# A nanobody against an Okeania C-methyltransferase domain protein

The surface this nanobody covers is a helical stretch of its target, flanked by loops, where aliphatic and aromatic side chains lie among polar and charged ones. The target is a C-methyltransferase domain-containing protein from Okeania, and the sequence used may represent just one of its domains.

Target sequence: MGAVPATTSAKEESKIISEVENIGDGAVKFNHLFNQLINKWQQKFDEITKKHQKVVVWGAGSKGVTFLTLFKKYNDIEYVVDLNSRKQGMYIGGAGQKIVSPEFLKDYQPEIIIIMNPIYEQEIRQLTYHLGLKSEFILV

Starting nanobody: DVQLQASGGGSVQAGGSLRLSCVASQNIEDALSVGWYRQVPGSQRERVALIVVTIITYAGSVEGRFTISRDNAKNSIYLQMNNLKPEDSAVYYCRALHEGEYWGQGTQVTVSS

Predicted structure:
């Protein structure tokens, strides 16, 4: 299996996801970058499934919803973390993920936490350490 | 968008006390974090005190002297600063991580020896 070319930074990935959020703005002409993003995450989710790892997404805002929608077919993510108590207990559209509080993770114990907004990384690390989690973090 | 309004700064002699206030334009009870940072001209803004959900942390230089608190009913964040030292002189900024990153405009604290 050959190495995948290093082509997409976390900053570029975040930009691509934001452009998908603006679907009404017309077609995005970054077909090769979009395909690389899809392939990268499909590969990641295949590895997660093979290792039987539990994954959550942190952030049920528009970026998180778009991410989950784009990769709906490629993952077994059941839960999205959000601190907004009015969102907790609700589901991401289309028989999607349940929105949960951070406290839920004490029992769930995900191996991977995907952080939708990198500016929250240190706070999420502090909170999850306090909750007793040993999760790996992936920034988008 | 959340707007943060900081107040309570001023001039005080070493050993004195000040209480800073920060009022948010909307409810921030669900914020991932709220806190206070400070900046001296020519330096980077540094963390002073932080509440991450329920976990409170302080910079080592202020621990035991400063107390962060909040009143969710008033959408307010406070910093009680006791036993102030000249090296505490800075512009103090409140910050909230609540569906984005928001900063107050700052309030000047000047501690004279």
């Amino acid at each position: 299996m050959g190495a995948v070319p290093a082509t997409t930074s976390a900053k570029e990935e975040s930009k691509i996801i934001s452009e998908v959020e603006n679907i009404g703005d017309g077609a995005v002409k970054f077909n090769h970058l979009f395909n690389q993003l899809i392939n990268k995450w499909q590969q990641k989710f295949d590895e997660i499934t093979k290792k039987h790892q539990k994954v959550v997404v942190w952030g049920a805002g528009s970026k998180g919803v778009t991410f989950l929608t784009l990769f709906k077919k490629y993952n077994d993510i059941e839960y999205v973390v959000d601190l907004n108590s009015r969102k907790q207990g609700m589901y991401i559209g289309g028989a999607g993920q349940k929105i949960v509080s951070p406290e839920f993770l004490k029992d769930y114990q995900p191996e991977i936490i995907i952080i939708m907004n990198p500016i929250y990384e240190q706070e999420i690390r502090q909170l999850t350490y306090h909750l007793g989690l040993k999760s790996e973090f992936i920034l988008v | 968008d959340v707007q943060l309004q900081a107040s309570g700064g001023g001039s005080v002699q070493a050993g004195g006390s000040l209480r800073l206030s920060c009022v948010a334009s909307q409810n921030i009870e669900d914020a991932l974090s709220v806190g206070w940072y400070r900046q001296v001209p020519g330096s980077q803004r540094e963390r002073v005190a932080l509440i991450v959900v329920t976990i409170i942390t302080y910079a080592g230089s202020v621990e035991g002297r400063f107390t962060i608190s909040r009143d969710n009913a008033k959408n307010s964040i406070y910093l009680q600063m006791n036993n102030l030292k000249p090296e505490d002189s800075a512009v103090y900024y409140c910050r909230a991580l609540h569906e984005g990153e928001y900063w107050g405009q700052g309030t000047q604290v000047t501690v004279s020896s």

Residues are numbered sequentially along each chain, without an antibody numbering scheme. All structures and binding effects here come from calculation rather than experiment. Each round mutates the parent sequence, meaning the best design so far, and is compared with it.

## Round 1: p.Ala31Phe

The CDR1 mutation p.Ala31Phe is predicted to be harmless, with no clear gain. Alanine only grazes the target's Leu83, and the much larger phenylalanine does the same, so the ring adds no evident packing. The parent sequence stays as it is.

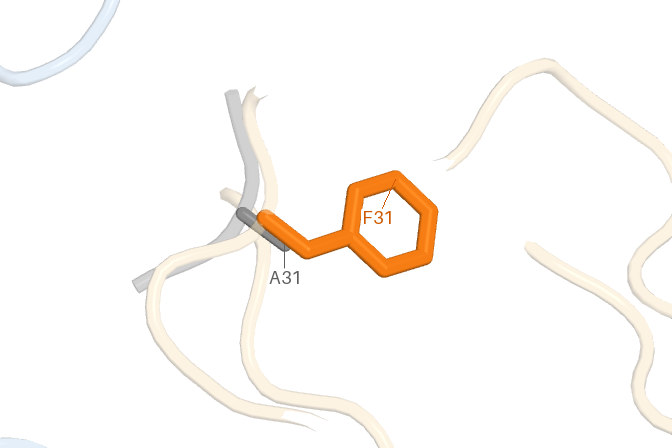
The p.Ala31Phe site, with no target residue near enough to draw; close-ups show the old side chain in gray, the new one in orange and target residues in blue. These views use one predicted model apiece and draw its polar contacts as dashes; some don't hold up in repeat predictions, and the text doesn't count them.

## Round 2: p.Val52Leu

With p.Val52Leu in CDR2, predicted affinity increases. Valine rests against Glu123 and Gln126 on the target helix. Leucine keeps those contacts and extends to the target's Leu127, although the binder's Ile55 loses its own contact there. The longer side chain probably covers this hydrophobic part of the helix better. Leu52 is carried forward.

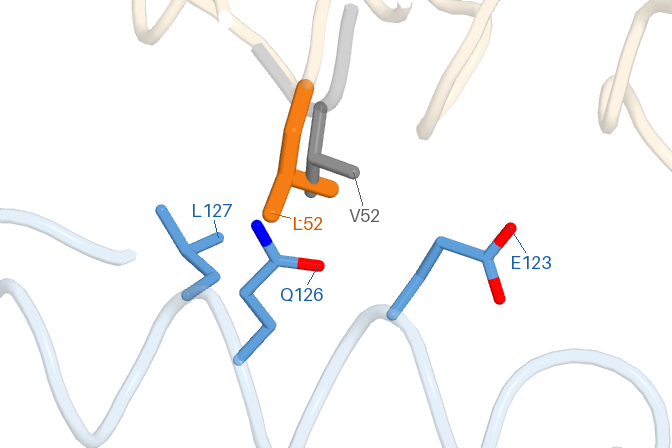
The p.Val52Leu mutation beside target Glu123, Gln126 and Leu127.

## Round 3: p.Glu99Phe

The variant carrying p.Glu99Phe in CDR3 is predicted to bind much more weakly. Glu99 forms a backbone hydrogen bond with the target's Tyr120, whereas the variant has no reliable docked position from which to read contacts. Phenylalanine could in principle make the same backbone bond, so the cause is unclear. The mutation is set aside.

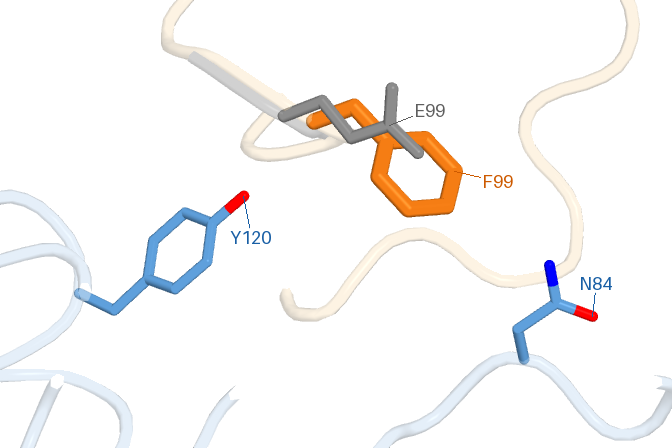
The p.Glu99Phe mutation with target Asn84 and Tyr120.

## Round 4: p.Thr57Leu

Predicted affinity is essentially unchanged by p.Thr57Leu in CDR2. Threonine only brushes the target's Gln126, while leucine lies against both Gln126 and His130. Covering these polar side chains may bury too little hydrophobic surface to matter by itself. The parent sequence keeps Thr57.

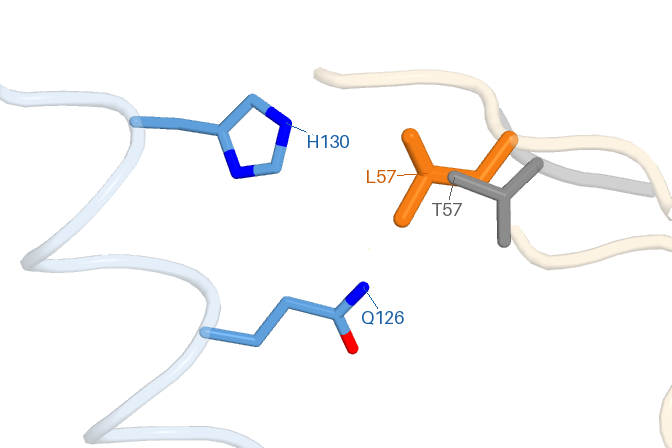
The p.Thr57Leu mutation beside target Gln126 and His130.

## Round 5: p.Asp30Asn

The predicted effect of p.Asp30Asn in CDR1 is neutral. Both side chains sit against Leu83 and Asn84 in a target loop. Asparagine keeps the shape of aspartate without its charge, which suggests that the charge contributes little here. The parent sequence is retained.

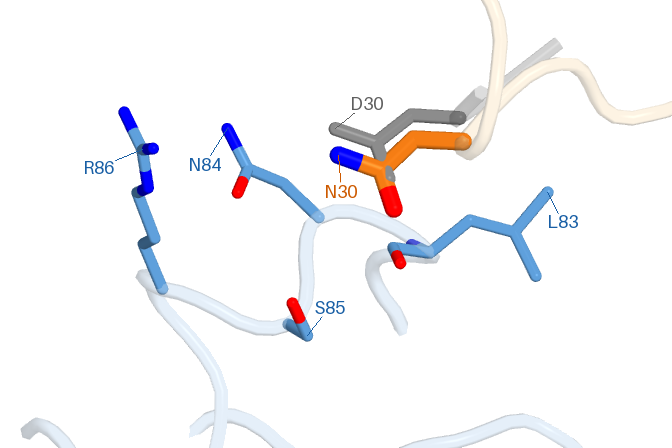
The p.Asp30Asn mutation near target Leu83, Asn84, Ser85 and Arg86.

## Round 6: p.Val53Ile

The modelled interaction gets weaker with p.Val53Ile in CDR2. Valine bridges the target's Leu83 and Leu127, and isoleucine touches the same pair. The contacts alone do not explain the loss, but a space already well filled by valine may not accommodate another carbon. Val53 stays.

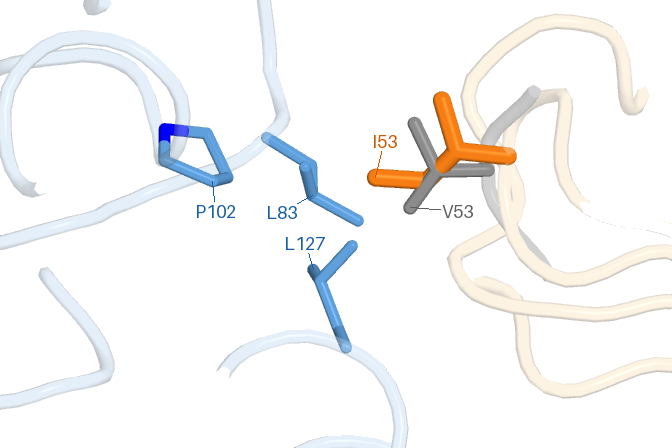
The p.Val53Ile mutation with target Leu83, Pro102 and Leu127.

## Round 7: p.Asp30Asn, p.Thr57Leu and p.Glu99Phe

Together, p.Asp30Asn, p.Thr57Leu and p.Glu99Phe are predicted to be helpful. Asn30 keeps its place against target Leu83 and Asn84, and Leu57 turns a glancing contact with target Gln126 into real packing. The backbone of Phe99 hydrogen-bonds to target Asn117 as well as Tyr120. Elsewhere, the binder's Ile55 regains the target's Leu127, while the binder's Gly100 loses its backbone bond to Tyr120.

Singly, these mutations are predicted to be neutral or very harmful, so their effects do not simply add, and none can take the credit. A small resettling of the loops may be involved. All three enter the parent sequence.

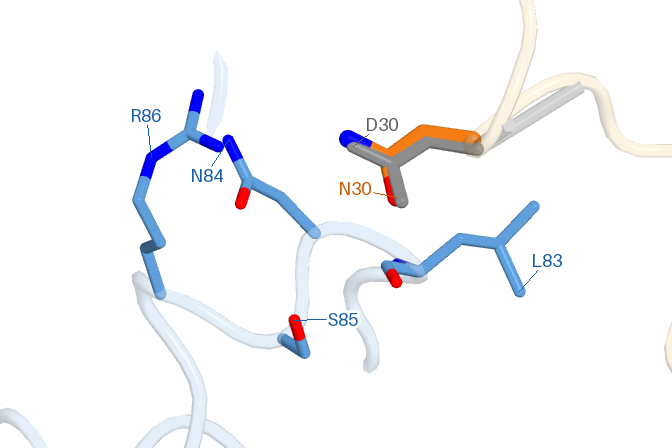
The p.Asp30Asn mutation of this combination, near target Leu83, Asn84, Ser85 and Arg86.

## Round 8: p.Leu52Val, p.Leu57Lys and p.Phe99Asp

Predicted affinity decreases when p.Leu52Val, p.Leu57Lys and p.Phe99Asp are combined. Val52 retains target Glu123 but no longer reaches Gln126 or Leu127, while Lys57 lies against Gln126 as leucine did. Asp99 gives up the backbone bonds to target Asn117 and Tyr120 and only skims the latter. The binder's His98 gains a backbone bond to Tyr120, but its framework Arg47 loses a hydrogen bond to Gln126.

Shortening residue 52 plausibly contributes, given round 2, although the blame cannot be apportioned. None of these mutations is kept.

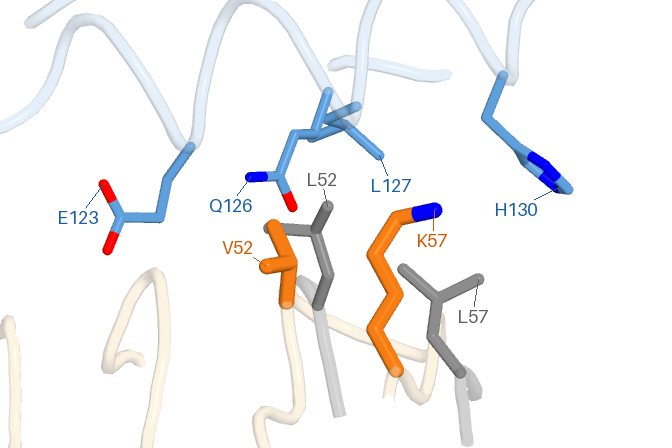
The p.Leu52Val and p.Leu57Lys mutations with target Glu123, Gln126, Leu127 and His130.

## Round 9: p.Thr54Ser

The nanobody with p.Thr54Ser in CDR2 is predicted to bind more tightly. Threonine has no lasting contact with the target, whereas serine forms a hydrogen bond with the target's Glu103. Removing the methyl group may free the hydroxyl to turn toward the carboxylate, or may ease the shape of the loop. Ser54 joins the parent sequence.

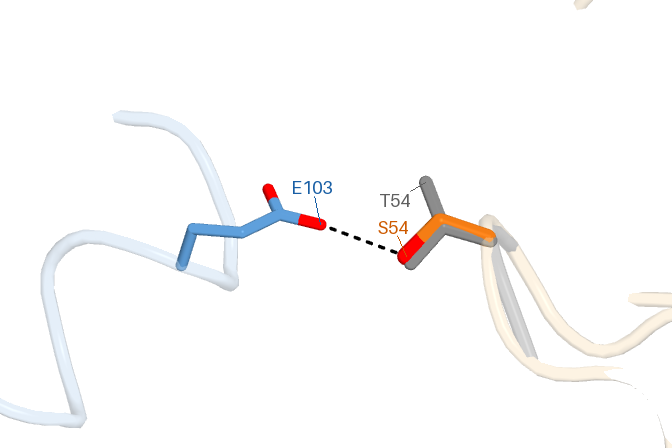
The p.Thr54Ser mutation beside target Glu103.

## Round 10: p.Asn30Tyr, p.Ser33Val and p.Ile55Gln

The set p.Asn30Tyr, p.Ser33Val and p.Ile55Gln has a strongly negative predicted effect. In the parent sequence, Asn30 touches target Asn84, Ser33 packs against and hydrogen-bonds to target Glu123, and Ile55 covers target Leu127 and His130.

The variant cannot be placed with confidence, so only chemistry offers clues. Tyrosine adds bulk, valine has no hydroxyl to offer the glutamate, and glutamine brings a polar amide to a partly hydrophobic patch. Any of these could be responsible, and the set is discarded.

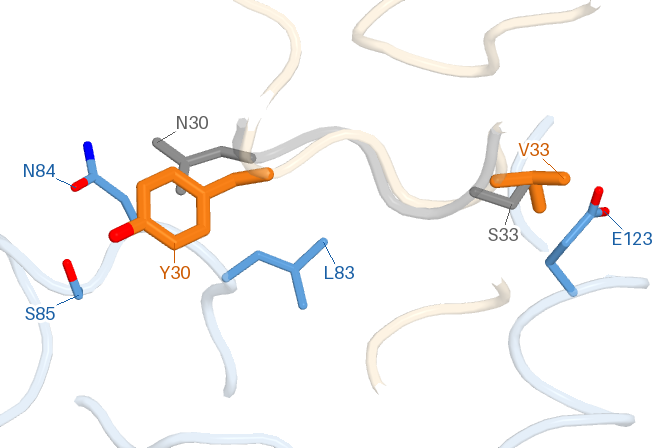
The p.Asn30Tyr and p.Ser33Val mutations, overlaid on the parent's pose, with target Leu83, Asn84, Ser85 and Glu123.

## Round 11: p.Ser54Pro, p.Leu57Glu and p.Arg95Val

With p.Ser54Pro, p.Leu57Glu and p.Arg95Val, the modelled interaction gets far weaker. No dependable pose emerges. Proline cannot reproduce the hydrogen bond from Ser54 to target Glu103, and glutamate puts a charge where Leu57 meets target Gln126. In CDR3, valine removes the salt bridge from Arg95 to target Glu123.

Leaving that carboxylate without a countercharge is an attractive explanation, but no variant tests it alone. The parent sequence stands.

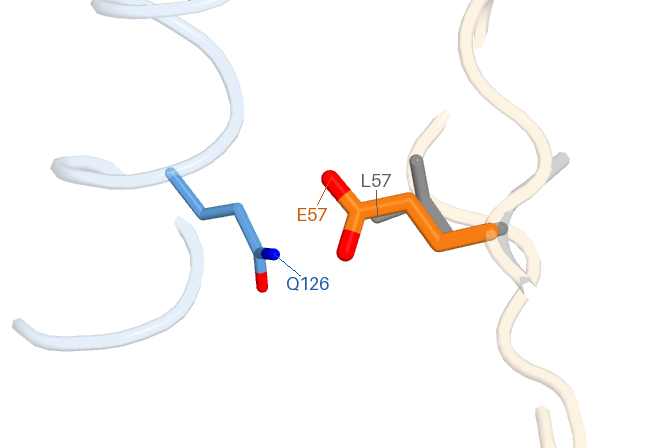
The p.Leu57Glu mutation, overlaid on the parent's pose, beside target Gln126.

## Round 12: p.Ile28Thr, p.Ala31Phe and p.Gly100His

Predicted affinity increases with p.Ile28Thr and p.Ala31Phe in CDR1 plus p.Gly100His in CDR3. Residue 28 has no steady contact with the target before or after. Residue 31 still only grazes target Leu83, and residue 100 only grazes target Ile119.

The contacts therefore do not account for the gain. An effect on loop conformation is conceivable, and the predicted neutrality of Phe31 in round 1 does not settle its role in this different background. All three mutations are carried forward.

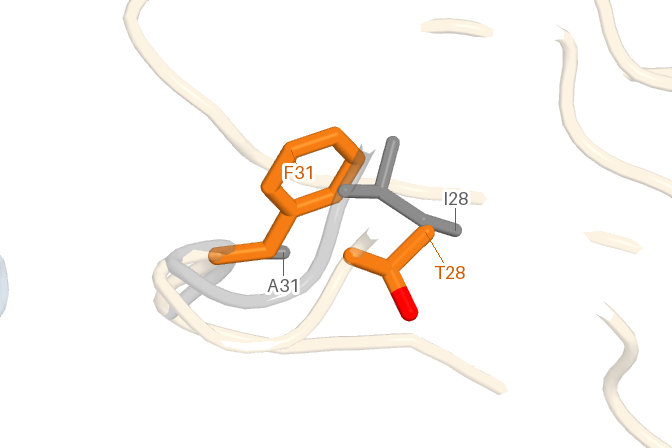
The p.Ala31Phe and p.Ile28Thr mutations, with no target residue near enough to draw.

## Round 13: p.Val53Pro

The mutation p.Val53Pro is predicted to be very harmful. Proline still touches target Leu83 and Leu127, but its neighbours suffer: the binder's Leu52 loses target Gln126, and its Ile55 loses Leu127. Added packing of the binder's Ser33 against target Glu123 does not compensate. The proline ring restricts the backbone and may distort CDR2. Valine is retained.

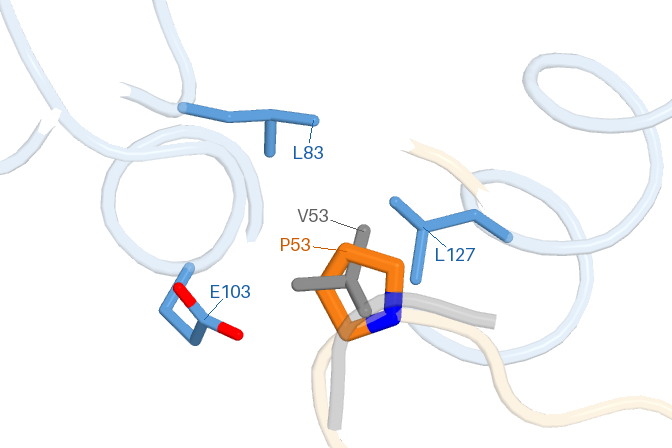
The p.Val53Pro mutation with target Leu83, Glu103 and Leu127.

## Round 14: p.Leu97Trp

Predicted affinity decreases sharply with p.Leu97Trp in CDR3. Leucine nestles against Ile119, Tyr120 and Glu123 of the target helix, while the tryptophan variant yields no trustworthy pose. The rigid indole ring is probably too large for this enclosed position. The parent sequence keeps Leu97.

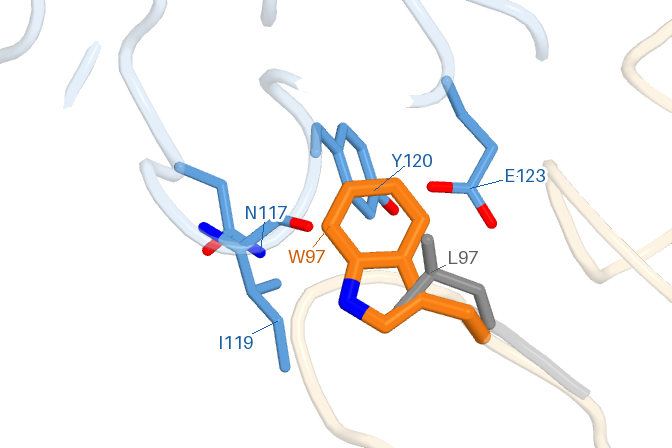
The p.Leu97Trp mutation, overlaid on the parent's pose, with target Asn117, Ile119, Tyr120 and Glu123.

## Round 15: p.Phe31Leu

For p.Phe31Leu, the predicted effect is strongly negative. Both residues make only marginal contact with the target's Leu83, so the interface offers no explanation. Phenylalanine may support CDR1 in this background, although alanine serves about as well in the starting design. Phe31 remains.

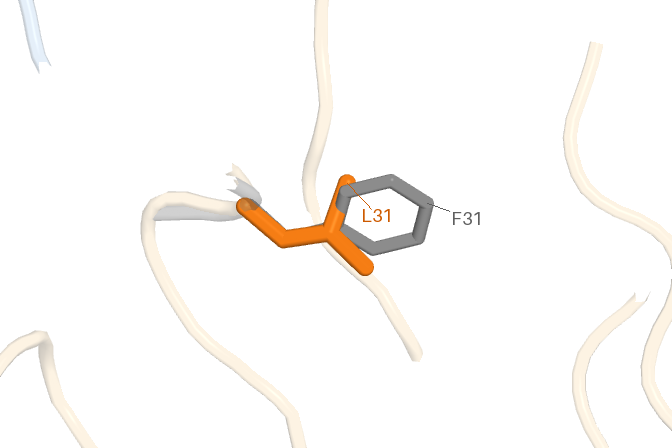
The p.Phe31Leu site, with no target residue near enough to draw.

## Round 16: p.Val53Met

The p.Val53Met variant is predicted to bind much more weakly. Methionine leaves target Leu83 and Leu127 and lies against Pro102 and Glu103 instead. The binder's Ile55 loses Leu127, and its Phe99 loses the backbone bonds to target Asn117 and Tyr120. In exchange, the binder's Ser33 packs against target Glu123 and its His98 gains a backbone bond to Tyr120.

The long side chain seems not to fit where valine sits, and the disturbance spreads as far as CDR3. The mutation is rejected.

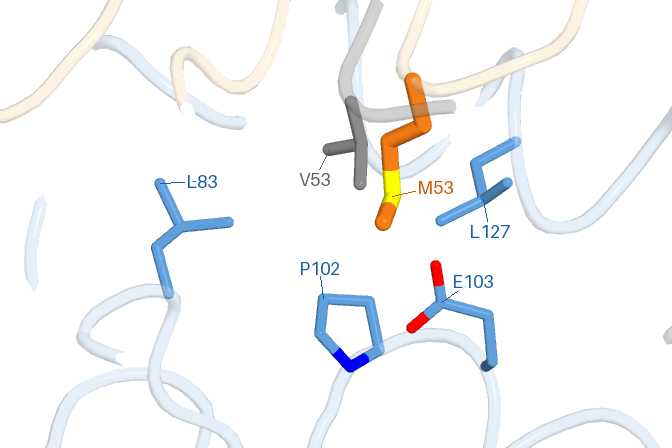
The p.Val53Met mutation with target Leu83, Pro102, Glu103 and Leu127.

## The resulting design

The best design overall is the parent sequence from round 12. It carries p.Ile28Thr, p.Asp30Asn, p.Ala31Phe, p.Val52Leu, p.Thr54Ser, p.Thr57Leu, p.Glu99Phe and p.Gly100His. It is predicted to bind much more tightly than the starting nanobody, and its interface is modelled with confidence.

Final nanobody: DVQLQASGGGSVQAGGSLRLSCVASQNTENFLSVGWYRQVPGSQRERVALILVSIILYAGSVEGRFTISRDNAKNSIYLQMNNLKPEDSAVYYCRALHFHEYWGQGTQVTVSS

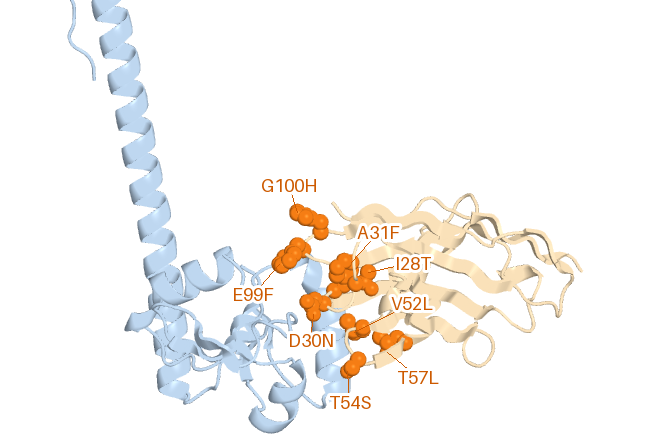
The whole final complex, with the target in pale blue, the binder in pale orange and side chains that differ from the start as orange spheres.

## What this target wants from a binder

The predictions favor medium-sized aliphatic side chains fitted closely to the target helix and the neighbouring Leu83. The binder's Leu32 and Leu97 lie against target Tyr120 and Glu123, with Leu97 also reaching Ile119. The binder's Leu52, Val53 and Ile55 gather around target Leu127. Size matters at each site tested singly: leucine is preferred to valine at 52, valine to isoleucine, proline or methionine at 53, and leucine to tryptophan at 97.

The favored designs also supply polar partners. Target Glu123 receives a salt bridge from the binder's Arg95 and a hydrogen bond from its Ser33, and variants replacing either fare badly, though always alongside other mutations. The binder's Arg47 hydrogen-bonds to target Gln126, and the backbone of its Phe99 engages target Asn117 and Tyr120. Serine is preferred to threonine at binder position 54, although its bond to target Glu103 is not a steady feature of the final model.

At the edges, binder position 30 accepts aspartate or asparagine, and position 57 threonine or leucine. Phenylalanine is best kept at 31 in the final background, despite its slight contact, and at 99 it is favored only in company with Asn30 and Leu57. Above all, the predictions argue against extra bulk at 53 or 97, proline at 53, and combinations that strip Glu123 of a polar partner.